Biochemist: The target is a YutD family protein from Paenibacillus, and the binder is a 63-residue minibinder.
Target sequence: MIQIGGRTYELIQNYKNAWDAEAFKQRYSEVLDRYDYILGDWGYEKLRLKGFLRDNHPKANRDTAFSGITDYINEYCNFGCAYFVLQKTKDARDNKEHKEPREQKGSSKASASPSPENASEQL
Starting binder: PPPISEAAFENIFDILETRVRRRYGGRPVSEEQALREGQRLMPFLSEANLRRVARAVAARLAQ

Folding the sequences together gives this model.
């Protein structure tokens, strides 16, 4: 789980150990906030961050749709360069835990049980 | 629109320069050619901010 700028992301791909939290923090900016995914690549020995949209997004096009990410990597990230992919998560997970199959009724807690669903609603 | 941060500028410059070099074979390009490529890659950026980056890319390729 990665948190920046009030957003939460999950690392869903990490090719050749590309993920570097400090480098990501240095290159991140609010211009990336509107995208559903962030690709980070090391094709030029400096981290580049490119936003991508889910394929059904109204603004998705050949250069922004997530389904085009492999073509982007092949074009921009020299052969075999390291890269990672982040997927933005929804904050509902922080306050929702699955009800655990426990003996307890949760009667002394407000939740009667914690709320349940999580990162699994991501791709 | 307010200028994007230096970190954003450098990041966008690196992506746009790569796109333009591949599309135009490293030949000099106009600011407008670079701007059109940036608009395709980054539909959320204002034209003003993209133009600043596009100008810098075109200047780099002219050297």
């Amino acid at each position: 789980m990665i948190q920046i700028g009030g957003r939460t992301y999950e690392l869903i791909q990490n090719y050749k150990n590309a993920w570097d939290a400090e480098a990501f923090k240095q290159r991140y900016s609010e211009v990336l906030d509107r995208y559903d995914y962030i690709l980070g690549d090391w094709g030029y020995e400096k981290l580049r961050l490119k936003g991508f949209l889910r394929d059904n997004h109204p603004k998705a096009n050949r250069d922004t749709a997530f389904s085009g990410i492999t073509d982007y990597i092949n074009e921009y990230c020299n052969f075999g360069c390291a890269y990672f992919v982040l997927q933005k998560t929804k904050d509902a997970r922080d306050n929702k835990e699955h009800k655990e199959p426990r003996e307890q009724k949760g009667s002394s807690k407000a939740s009667a049980s914690p709320s349940p669903e999580n990162a699994s609603e991501q791709l | 629109p307010p200028p994007i941060s230096e970190a954003a500028f450098e990041n966008i410059f690196d992506i746009l320069e790569t796109r333009v070099r591949r599309r135009y074979g490293g030949r000099p390009v106009s600011e407008e050619q670079a701007l059109r490529e940036g608009q395709r890659l980054m539909p959320f950026l204002s034209e003003a901010n993209l133009r600043r980056v596009a100008r810098a890319v075109a200047a780099r390729l002219a050297q």
Every structure and every ranking discussed here is computed; no affinity has been measured. The first variant carries T18L in helix 1 and F44L in the loop after helix 2. How does it compare with the starting design?

Structural biologist: It ranks higher, so both mutations are carried forward and this becomes the parent. T18 hydrogen-bonds to the target's R48 and packs on its Y76; L18 gives up that bond and packs on Y44 and Y76. F44 lies against the target's R34, Y35, L53 and K59, and L44 keeps all of these but L53. Elsewhere, binder I4 gains packing on V31 and R22 gains packing on Y76. A likely reason is that a nonpolar leucine suits the two tyrosines better than threonine does, but the mutations came together, so neither can claim the gain.

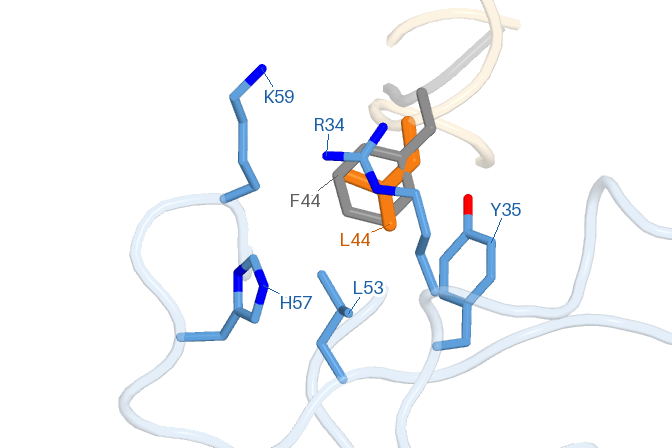
Close-up of F44L beside the target's R34, Y35, L53, H57 and K59, with the old side chain in gray, the new one in orange and the target's residues in blue. Each close-up shows one of several predicted models, with close polar atoms joined by dashes; some don't hold up in repeat predictions, and the text doesn't count them.

Biochemist: Next come N11E and R19W, both in helix 1, with P43Y in the loop. What happens?

Structural biologist: The variant ranks far lower, and the parent stays. The model can't settle on a dependable placement for it, so only the parent's contacts can be read. There, the side chain of N11 hydrogen-bonds to the target's R27 and to the backbone of L49, and also packs on L49. R19 forms a salt bridge with D63, and it both hydrogen-bonds to and packs on Y76. P43 packs on T64. Tryptophan has no positive charge to offer D63, which may be part of the trouble, though the three mutations can't be separated.

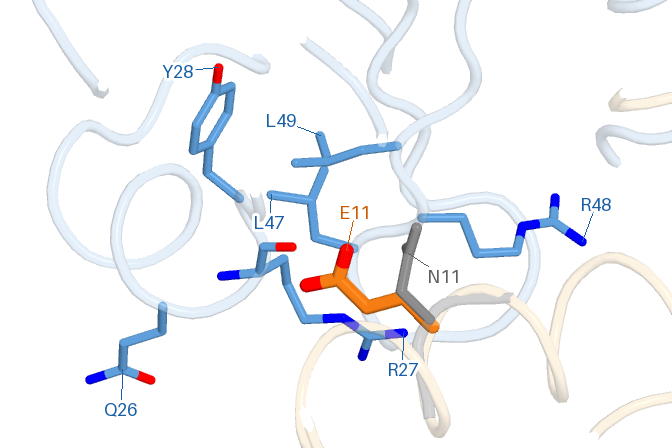
Close-up of N11E, with the variant laid onto the earlier design's pose, near the target's Q26, R27, Y28, L47, R48 and L49.

Biochemist: Consider A8L with N11H, one helical turn or so apart in helix 1.

Structural biologist: This one also ranks far lower than the parent, again without a reliable pose. In the parent, A8 is a small residue packed on the target's V31, while N11 makes the polar contacts with R27 and L49 already described. Both replacements are larger, and this stretch may have little room for added bulk. That is only an inference, since no new contacts can be trusted.

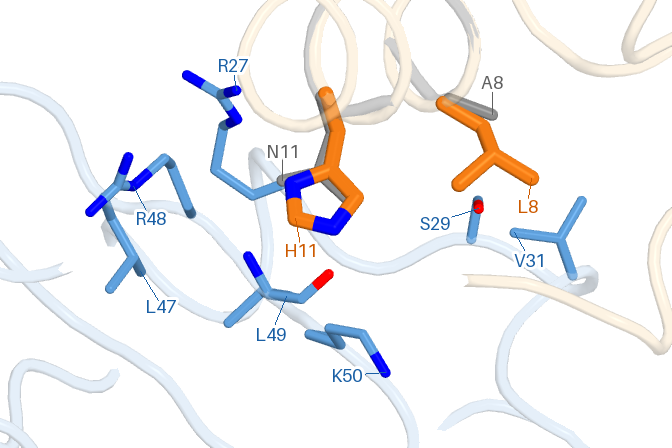
Close-up of N11H and A8L, with the variant laid onto the earlier design's pose, near the target's R27, S29, V31, L47, R48, L49 and K50.

Biochemist: What does R22Y, near the end of helix 1, do when paired with L45M in the loop?

Structural biologist: The pair is expected to hurt: the variant ranks lower, though not drastically, and the parent is kept. The side chain of R22 hydrogen-bonds to the target's Y44 and to the backbone of E75, and it packs on Y76. Y22 retains only the packing on Y76. L45 packs on V31, whereas M45 finds no lasting partner, and N11 loses its hydrogen bond to R27. The lost polar contacts of R22 offer a plausible reason, but L45M may contribute too.

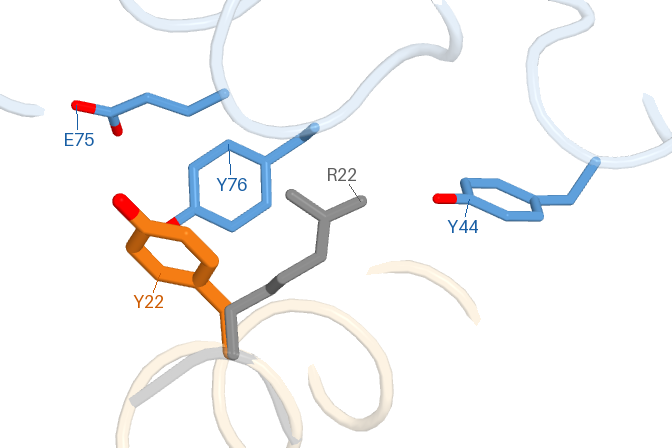
Close-up of R22Y beside the target's Y44, E75 and Y76.

Biochemist: R19K keeps the positive charge in helix 1. It is joined by R40N in helix 2. Is that a gentle change?

Structural biologist: Not by the predictions, which place it far below the parent; neither mutation is kept. Yet the listed contacts survive. K19 still has the salt bridge with the target's D63 and still bonds to and packs on Y76. At position 40, the binder's backbone still hydrogen-bonds to N61, whichever side chain is present. The contacts therefore don't explain the drop, and it can't be assigned to either mutation.

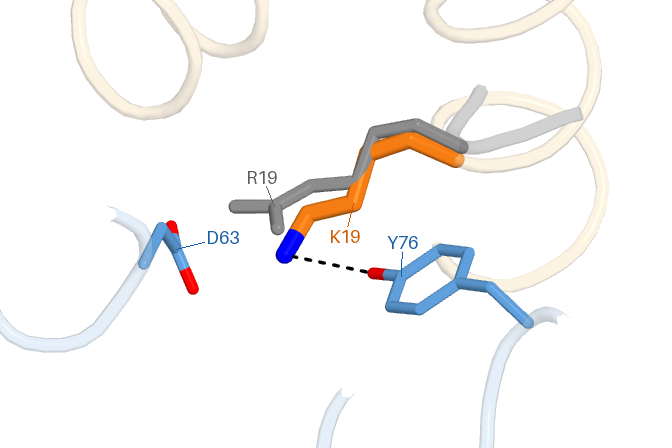
Close-up of R19K beside the target's D63 and Y76.

Biochemist: Now A8M in helix 1 and L41I in helix 2.

Structural biologist: The variant falls far below the parent, which remains in place. M8 actually touches more of the target than A8 does, reaching Y28, S29 and L32 as well as V31. I41 keeps its backbone hydrogen bond to K50 and its packing on D63, but no longer packs on K50. Meanwhile, I4 loses V31, and N11 trades its hydrogen bond to R27 for packing on R48. The larger methionine may gain its contacts at the expense of others nearby, so more contact at one position need not mean a better predicted interface.

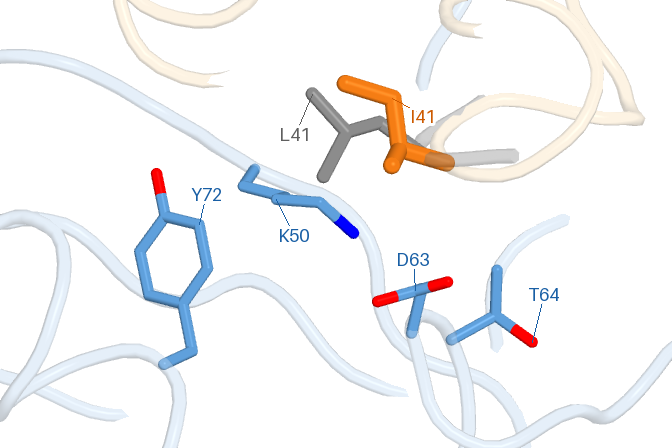
Close-up of L41I beside the target's K50, D63, T64 and Y72.

Biochemist: And N11W together with R19K, both in helix 1?

Structural biologist: Far lower again, with no placement worth interpreting, so the parent holds. Asparagine at 11 is compact and polar, bonding to the target's R27 and to the backbone of L49. Tryptophan is much bulkier and lacks the amide group, so it is poorly suited to replace those contacts. R19K is present here as well, and it also accompanied an earlier large drop, so the blame can't be placed on N11W alone.

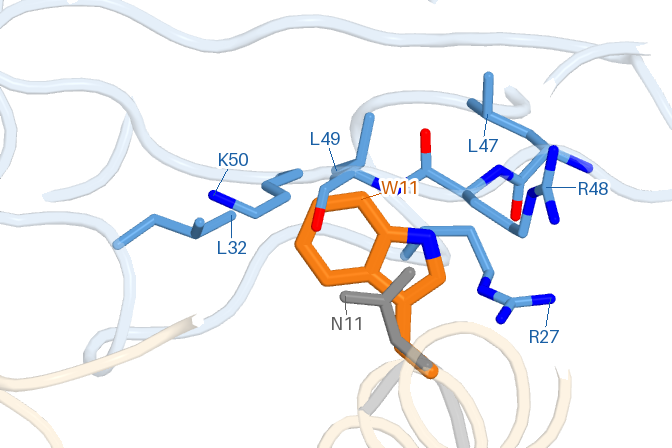
Close-up of N11W, with the variant laid onto the earlier design's pose, near the target's R27, L32, L47, R48, L49 and K50.

Biochemist: D14N removes a charge from helix 1, and L41V shortens a side chain in helix 2. What is the result?

Structural biologist: A large drop in rank; the parent is unchanged. D14 forms salt bridges with the target's R27 and K46 and packs on R48, but N14 keeps only the packing. V41 loses the backbone hydrogen bond to K50 and makes only light contact with K50, D63 and T64. E10 does pick up a salt bridge with R27, while A8 loses V31 and N11 loses R27. Neutral asparagine can't form D14's salt bridges, which probably matters, but L41V weakens its own site too.

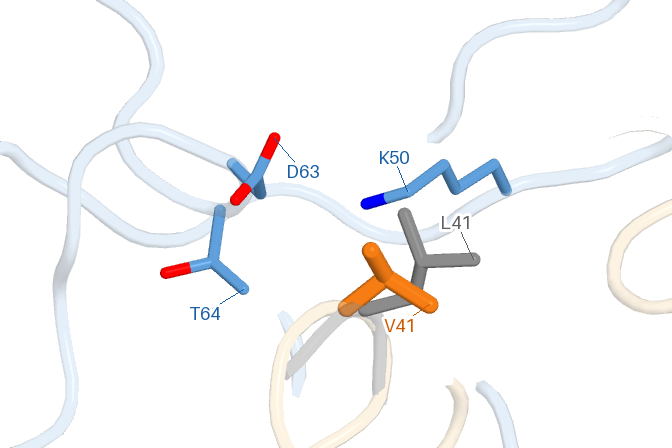
Close-up of L41V, with the old binder laid onto the new pose, beside the target's K50, D63 and T64.

Biochemist: Two loop mutations follow, M42V and L44D. The target has R34 and K59 near position 44. Does a negative charge pay there?

Structural biologist: No, the variant ranks far lower and the parent stays. L44 packs on the target's R34, Y35 and K59. D44 packs on R34 alone, with a backbone hydrogen bond to the same residue. V42, like M42, touches Y35 only lightly, adding a faint contact with V31. Farther away, I4 and A8 lose V31, and R19 loses its hydrogen bond to Y76. A small charged side chain is probably a poor substitute for leucine's nonpolar packing, although M42V changes as well.

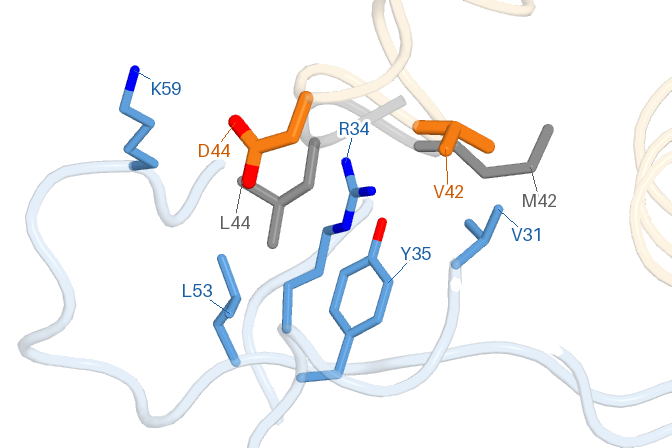
Close-up of L44D and M42V near the target's V31, R34, Y35, L53 and K59.

Biochemist: What if position 44 is polar but uncharged, as in L44Q, with R40Y in helix 2?

Structural biologist: That variant is also ranked far below the parent, and neither mutation is retained. Q44 packs on the target's R34 and Y35 and has a backbone hydrogen bond to R34, but it loses K59. Y40 no longer has the backbone hydrogen bond to N61 and only grazes N61, D63 and T64. Glutamine is more polar than leucine and may pack less favorably here; the loss at position 40 could matter just as much.

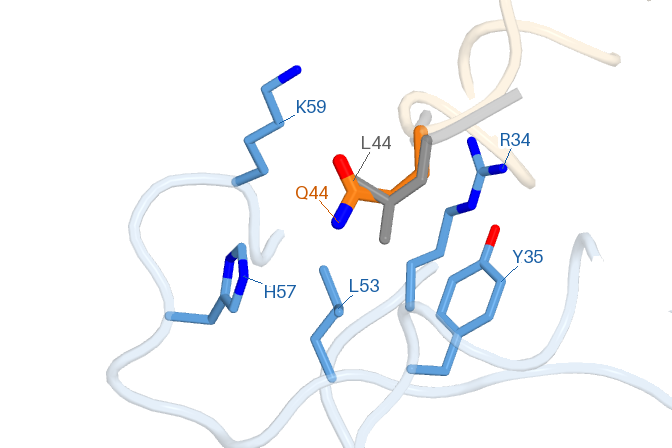
Close-up of L44Q beside the target's R34, Y35, L53, H57 and K59.

Biochemist: A8G and I15V trim side chains in helix 1, and S46A does so in the loop before helix 3. How does this trio fare?

Structural biologist: It ranks higher, so all three mutations join the parent. G8 touches the target's S29 and V31 only lightly, and V15 keeps the packing of I15 on R48 and K50. S46 has no steady contact, whereas A46 has a backbone-to-backbone hydrogen bond with L123. S5 gains a hydrogen bond to E30. N11 changes partners, its side chain now bonding to S29 and the backbone of R27 instead of to the R27 side chain and L49. The smaller side chains may ease the fit, but the trio gives no way to say which one helps.

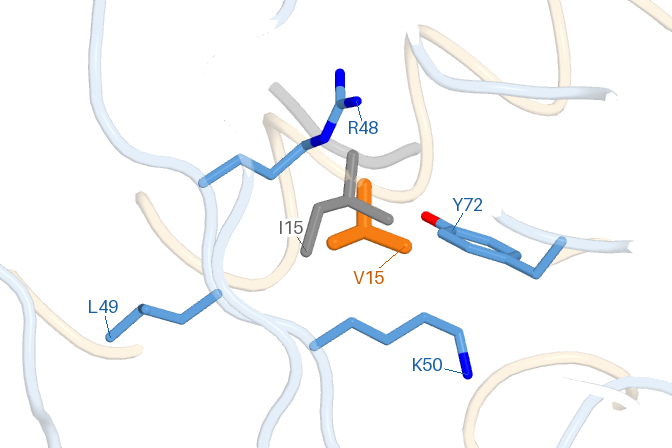
Close-up of I15V beside the target's R48, L49, K50 and Y72.

Biochemist: From this new parent, helix 1 takes A7I, E10F and L18F. Does more hydrophobic bulk help?

Structural biologist: It is expected to hurt. The variant ranks lower, and the parent carries on without these mutations. I7 packs on the target's R27 and S29, where A7 had only light contact with Y28 and S29. F10 loses E10's slight contact with R27. F18 packs on Y76 but no longer on Y44, and V15 loses R48. Being aromatic evidently doesn't secure phenylalanine a place against both tyrosines, and its larger size may be the reason.

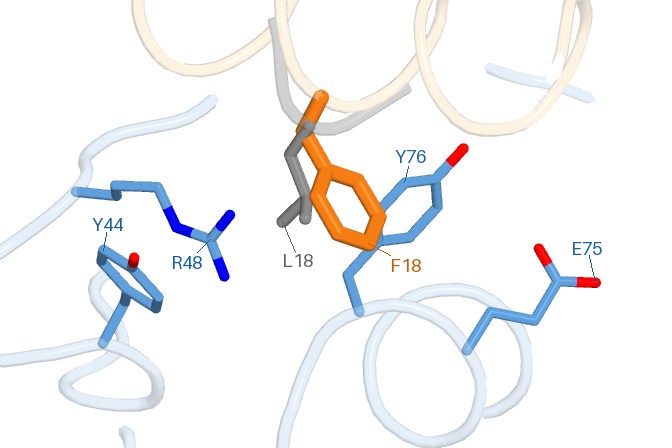
Close-up of L18F beside the target's Y44, R48, E75 and Y76.

Biochemist: E10D keeps the charge in helix 1, while M42R adds one in the loop. What do the predictions say?

Structural biologist: They put the variant far below the parent, which is retained. D10 touches the target's R27 as lightly as E10 does, so that site looks little changed. R42 spreads faint contacts over Y35, L49, K50 and G51. V15 leaves R48 and K50 for Y72 and Y76, and R22 loses its packing on Y76. Placing a positive arginine near the positively charged K50 may be unfavorable, but the pairing leaves this unproven.

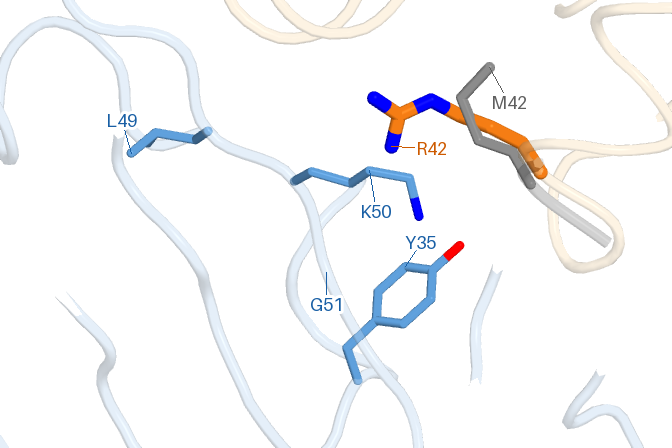
Close-up of M42R beside the target's Y35, L49, K50 and G51.

Biochemist: P2R lies in the loop before helix 1, and L61I is in helix 3. How does that pair rank?

Structural biologist: Higher than the parent, so both mutations are carried forward. P2 only brushes the target's Q122 and L123. R2 forms a salt bridge with E30, backbone-to-backbone hydrogen bonds with S120 and Q122, and a side-chain hydrogen bond to the backbone of E121, while packing on E121 and L123. I4 also gains packing on L123, and the binder's N49 bonds to that residue's backbone. Position 61 has no steady target contact before or after. Arginine's positive charge matches E30 well, making P2R the likelier source of the gain, though L61I was never tested apart from it.

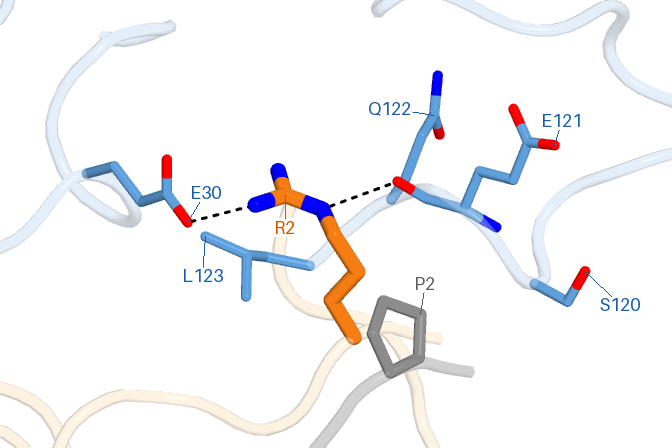
Close-up of P2R beside the target's E30, S120, E121, Q122 and L123.

Biochemist: Now N11P and I12L in helix 1, with R40H in helix 2.

Structural biologist: The variant ranks far lower, and its pose is too uncertain to read; the parent stands. In that parent, the side chain of N11 is again bonded to the backbone of the target's L49 and packed on it. I12 packs on V31. R40 has a backbone hydrogen bond to N61 and a salt bridge with D63. Proline is generally a poor residue within a helix, so N11P is a reasonable suspect, but not an isolated one.

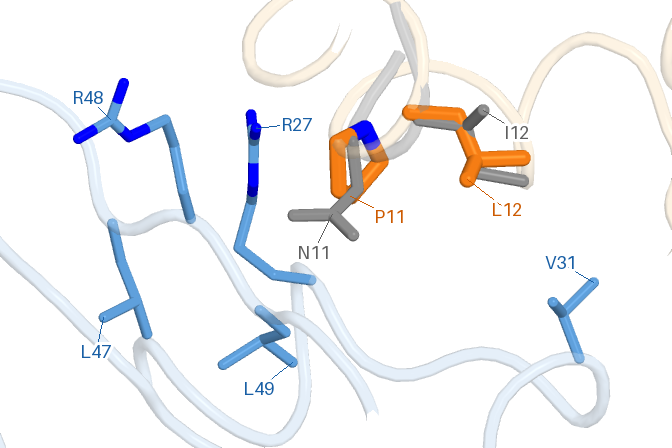
Close-up of N11P and I12L, with the variant laid onto the earlier design's pose, near the target's R27, V31, L47, R48 and L49.

Biochemist: E10R reverses a charge, and V15L enlarges a side chain, both in helix 1. Is there a shift?

Structural biologist: Essentially none: the variant ranks level with the parent, and the mutations are not adopted. R10 touches the target's R27 as faintly as E10 did. L15 packs on R48, L49 and K50, where V15 has only R48, but R19 loses its hydrogen bond to Y76. The extra nonpolar contact may be offset by that loss.

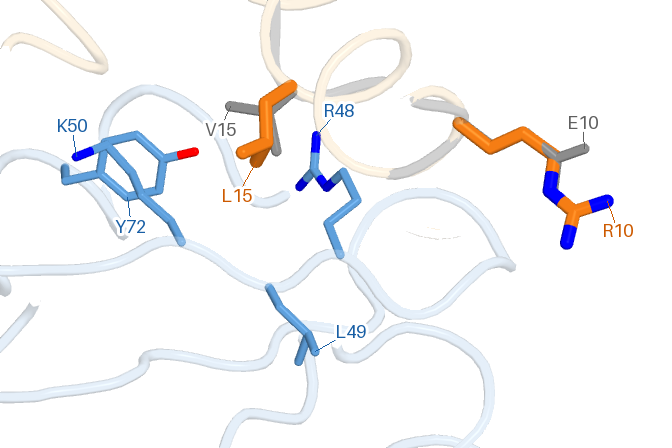
Close-up of V15L and E10R beside the target's R48, L49, K50 and Y72.

Biochemist: R2E reverses the charge at position 2, accompanied by A7N and L18P in helix 1. What follows?

Structural biologist: A steep fall in rank, with the parent kept. E2 holds no steady contact, losing everything R2 makes with the target's E30, S120, E121, Q122 and L123. N7 does gain side-chain hydrogen bonds to the backbones of Q26 and Y28. P18 packs on Y44 but not Y76. I4 and L45 both lose L123, and D14 loses its salt bridge with K46. A negative glutamate would be expected to repel E30, though proline in the helix could also do harm.

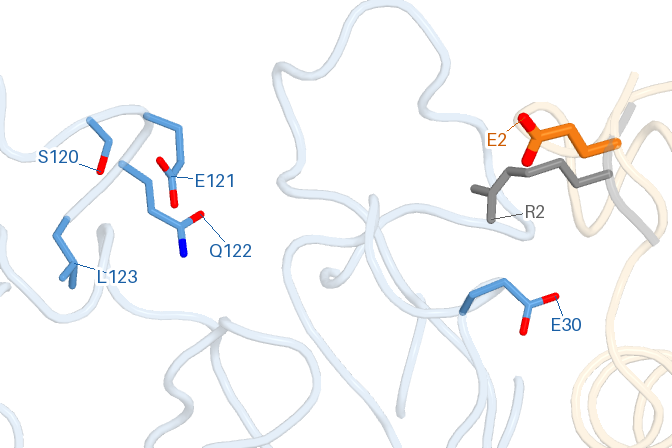
Close-up of R2E beside the target's E30, S120, E121, Q122 and L123.

Biochemist: What about P1R, L45I and A46L, all in loops?

Structural biologist: The variant ranks far lower, so the parent remains. No trustworthy pose emerges. In the parent, P1 lightly touches the target's A119, S120 and Q122; L45 packs on V31 and L123; and A46 shares a backbone-to-backbone hydrogen bond with L123. With no readable contacts in the variant, the cause stays open among the three mutations.

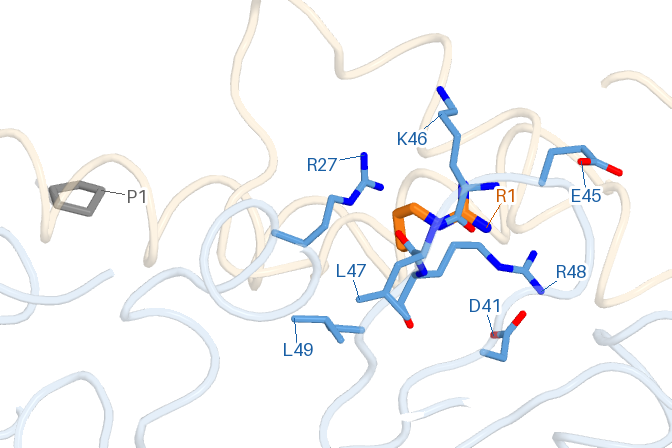
Close-up of P1R, with the variant laid onto the earlier design's pose, near the target's R27, D41, E45, K46, L47, R48 and L49.

Biochemist: Which design is the overall best, and what does it carry?

Structural biologist: It is the parent that gained P2R and L61I. It also carries A8G, I15V, T18L, F44L and S46A, and is predicted to rank far higher than the starting design.
Final binder: PRPISEAGFENIFDVLELRVRRRYGGRPVSEEQALREGQRLMPLLAEANLRRVARAVAARIAQ

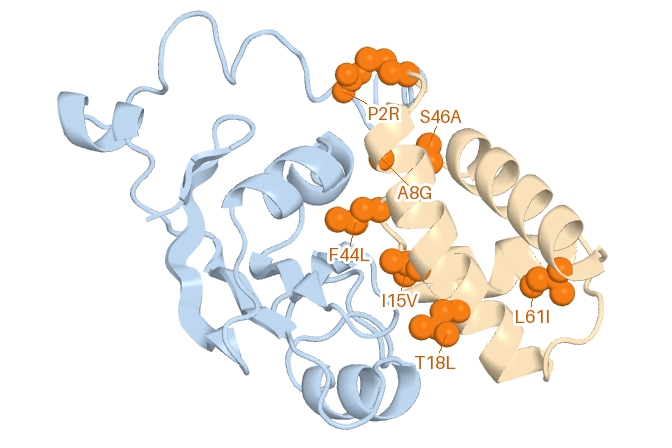
The whole final complex, with the target in pale blue, the binder in pale orange and the side chains that differ from the start as orange spheres.

Biochemist: What, then, does this target want from a binder?

Structural biologist: The predictions favor charges matched to the target's own. Arginine at 2 faces E30, arginine at 19 faces D63, and aspartate at 14 faces R27 and K46. Each variant that replaced one of these residues ranks far lower, always with other mutations present. Even lysine at 19 appears in two such variants, so like charge alone is no assurance. Arginine at 22 is favored for its hydrogen bonds to Y44 and the backbone of E75, and arginine at 40 is also best left alone.

Leucine is favored at 18, against Y44 and Y76, and at 44, against R34, Y35 and K59. Leucine at 41 and 45 also looks worth keeping. Position 15 is more forgiving: valine and leucine rank about equally there, if E10R has no hidden effect.

Position 11 calls for asparagine; glutamate, histidine, tryptophan and proline all appear in variants that lose a reliable pose. Position 8 favors a small residue, since glycine sits in a higher-ranked variant and leucine and methionine in much lower ones. Alanine at 46 goes with a backbone bond to L123.

What to avoid is bulk at 8 or 11, polar replacements at 44, a negative charge at 2 and proline within helix 1. Because the mutations were always tested in groups, these remain predicted preferences, not proven rules.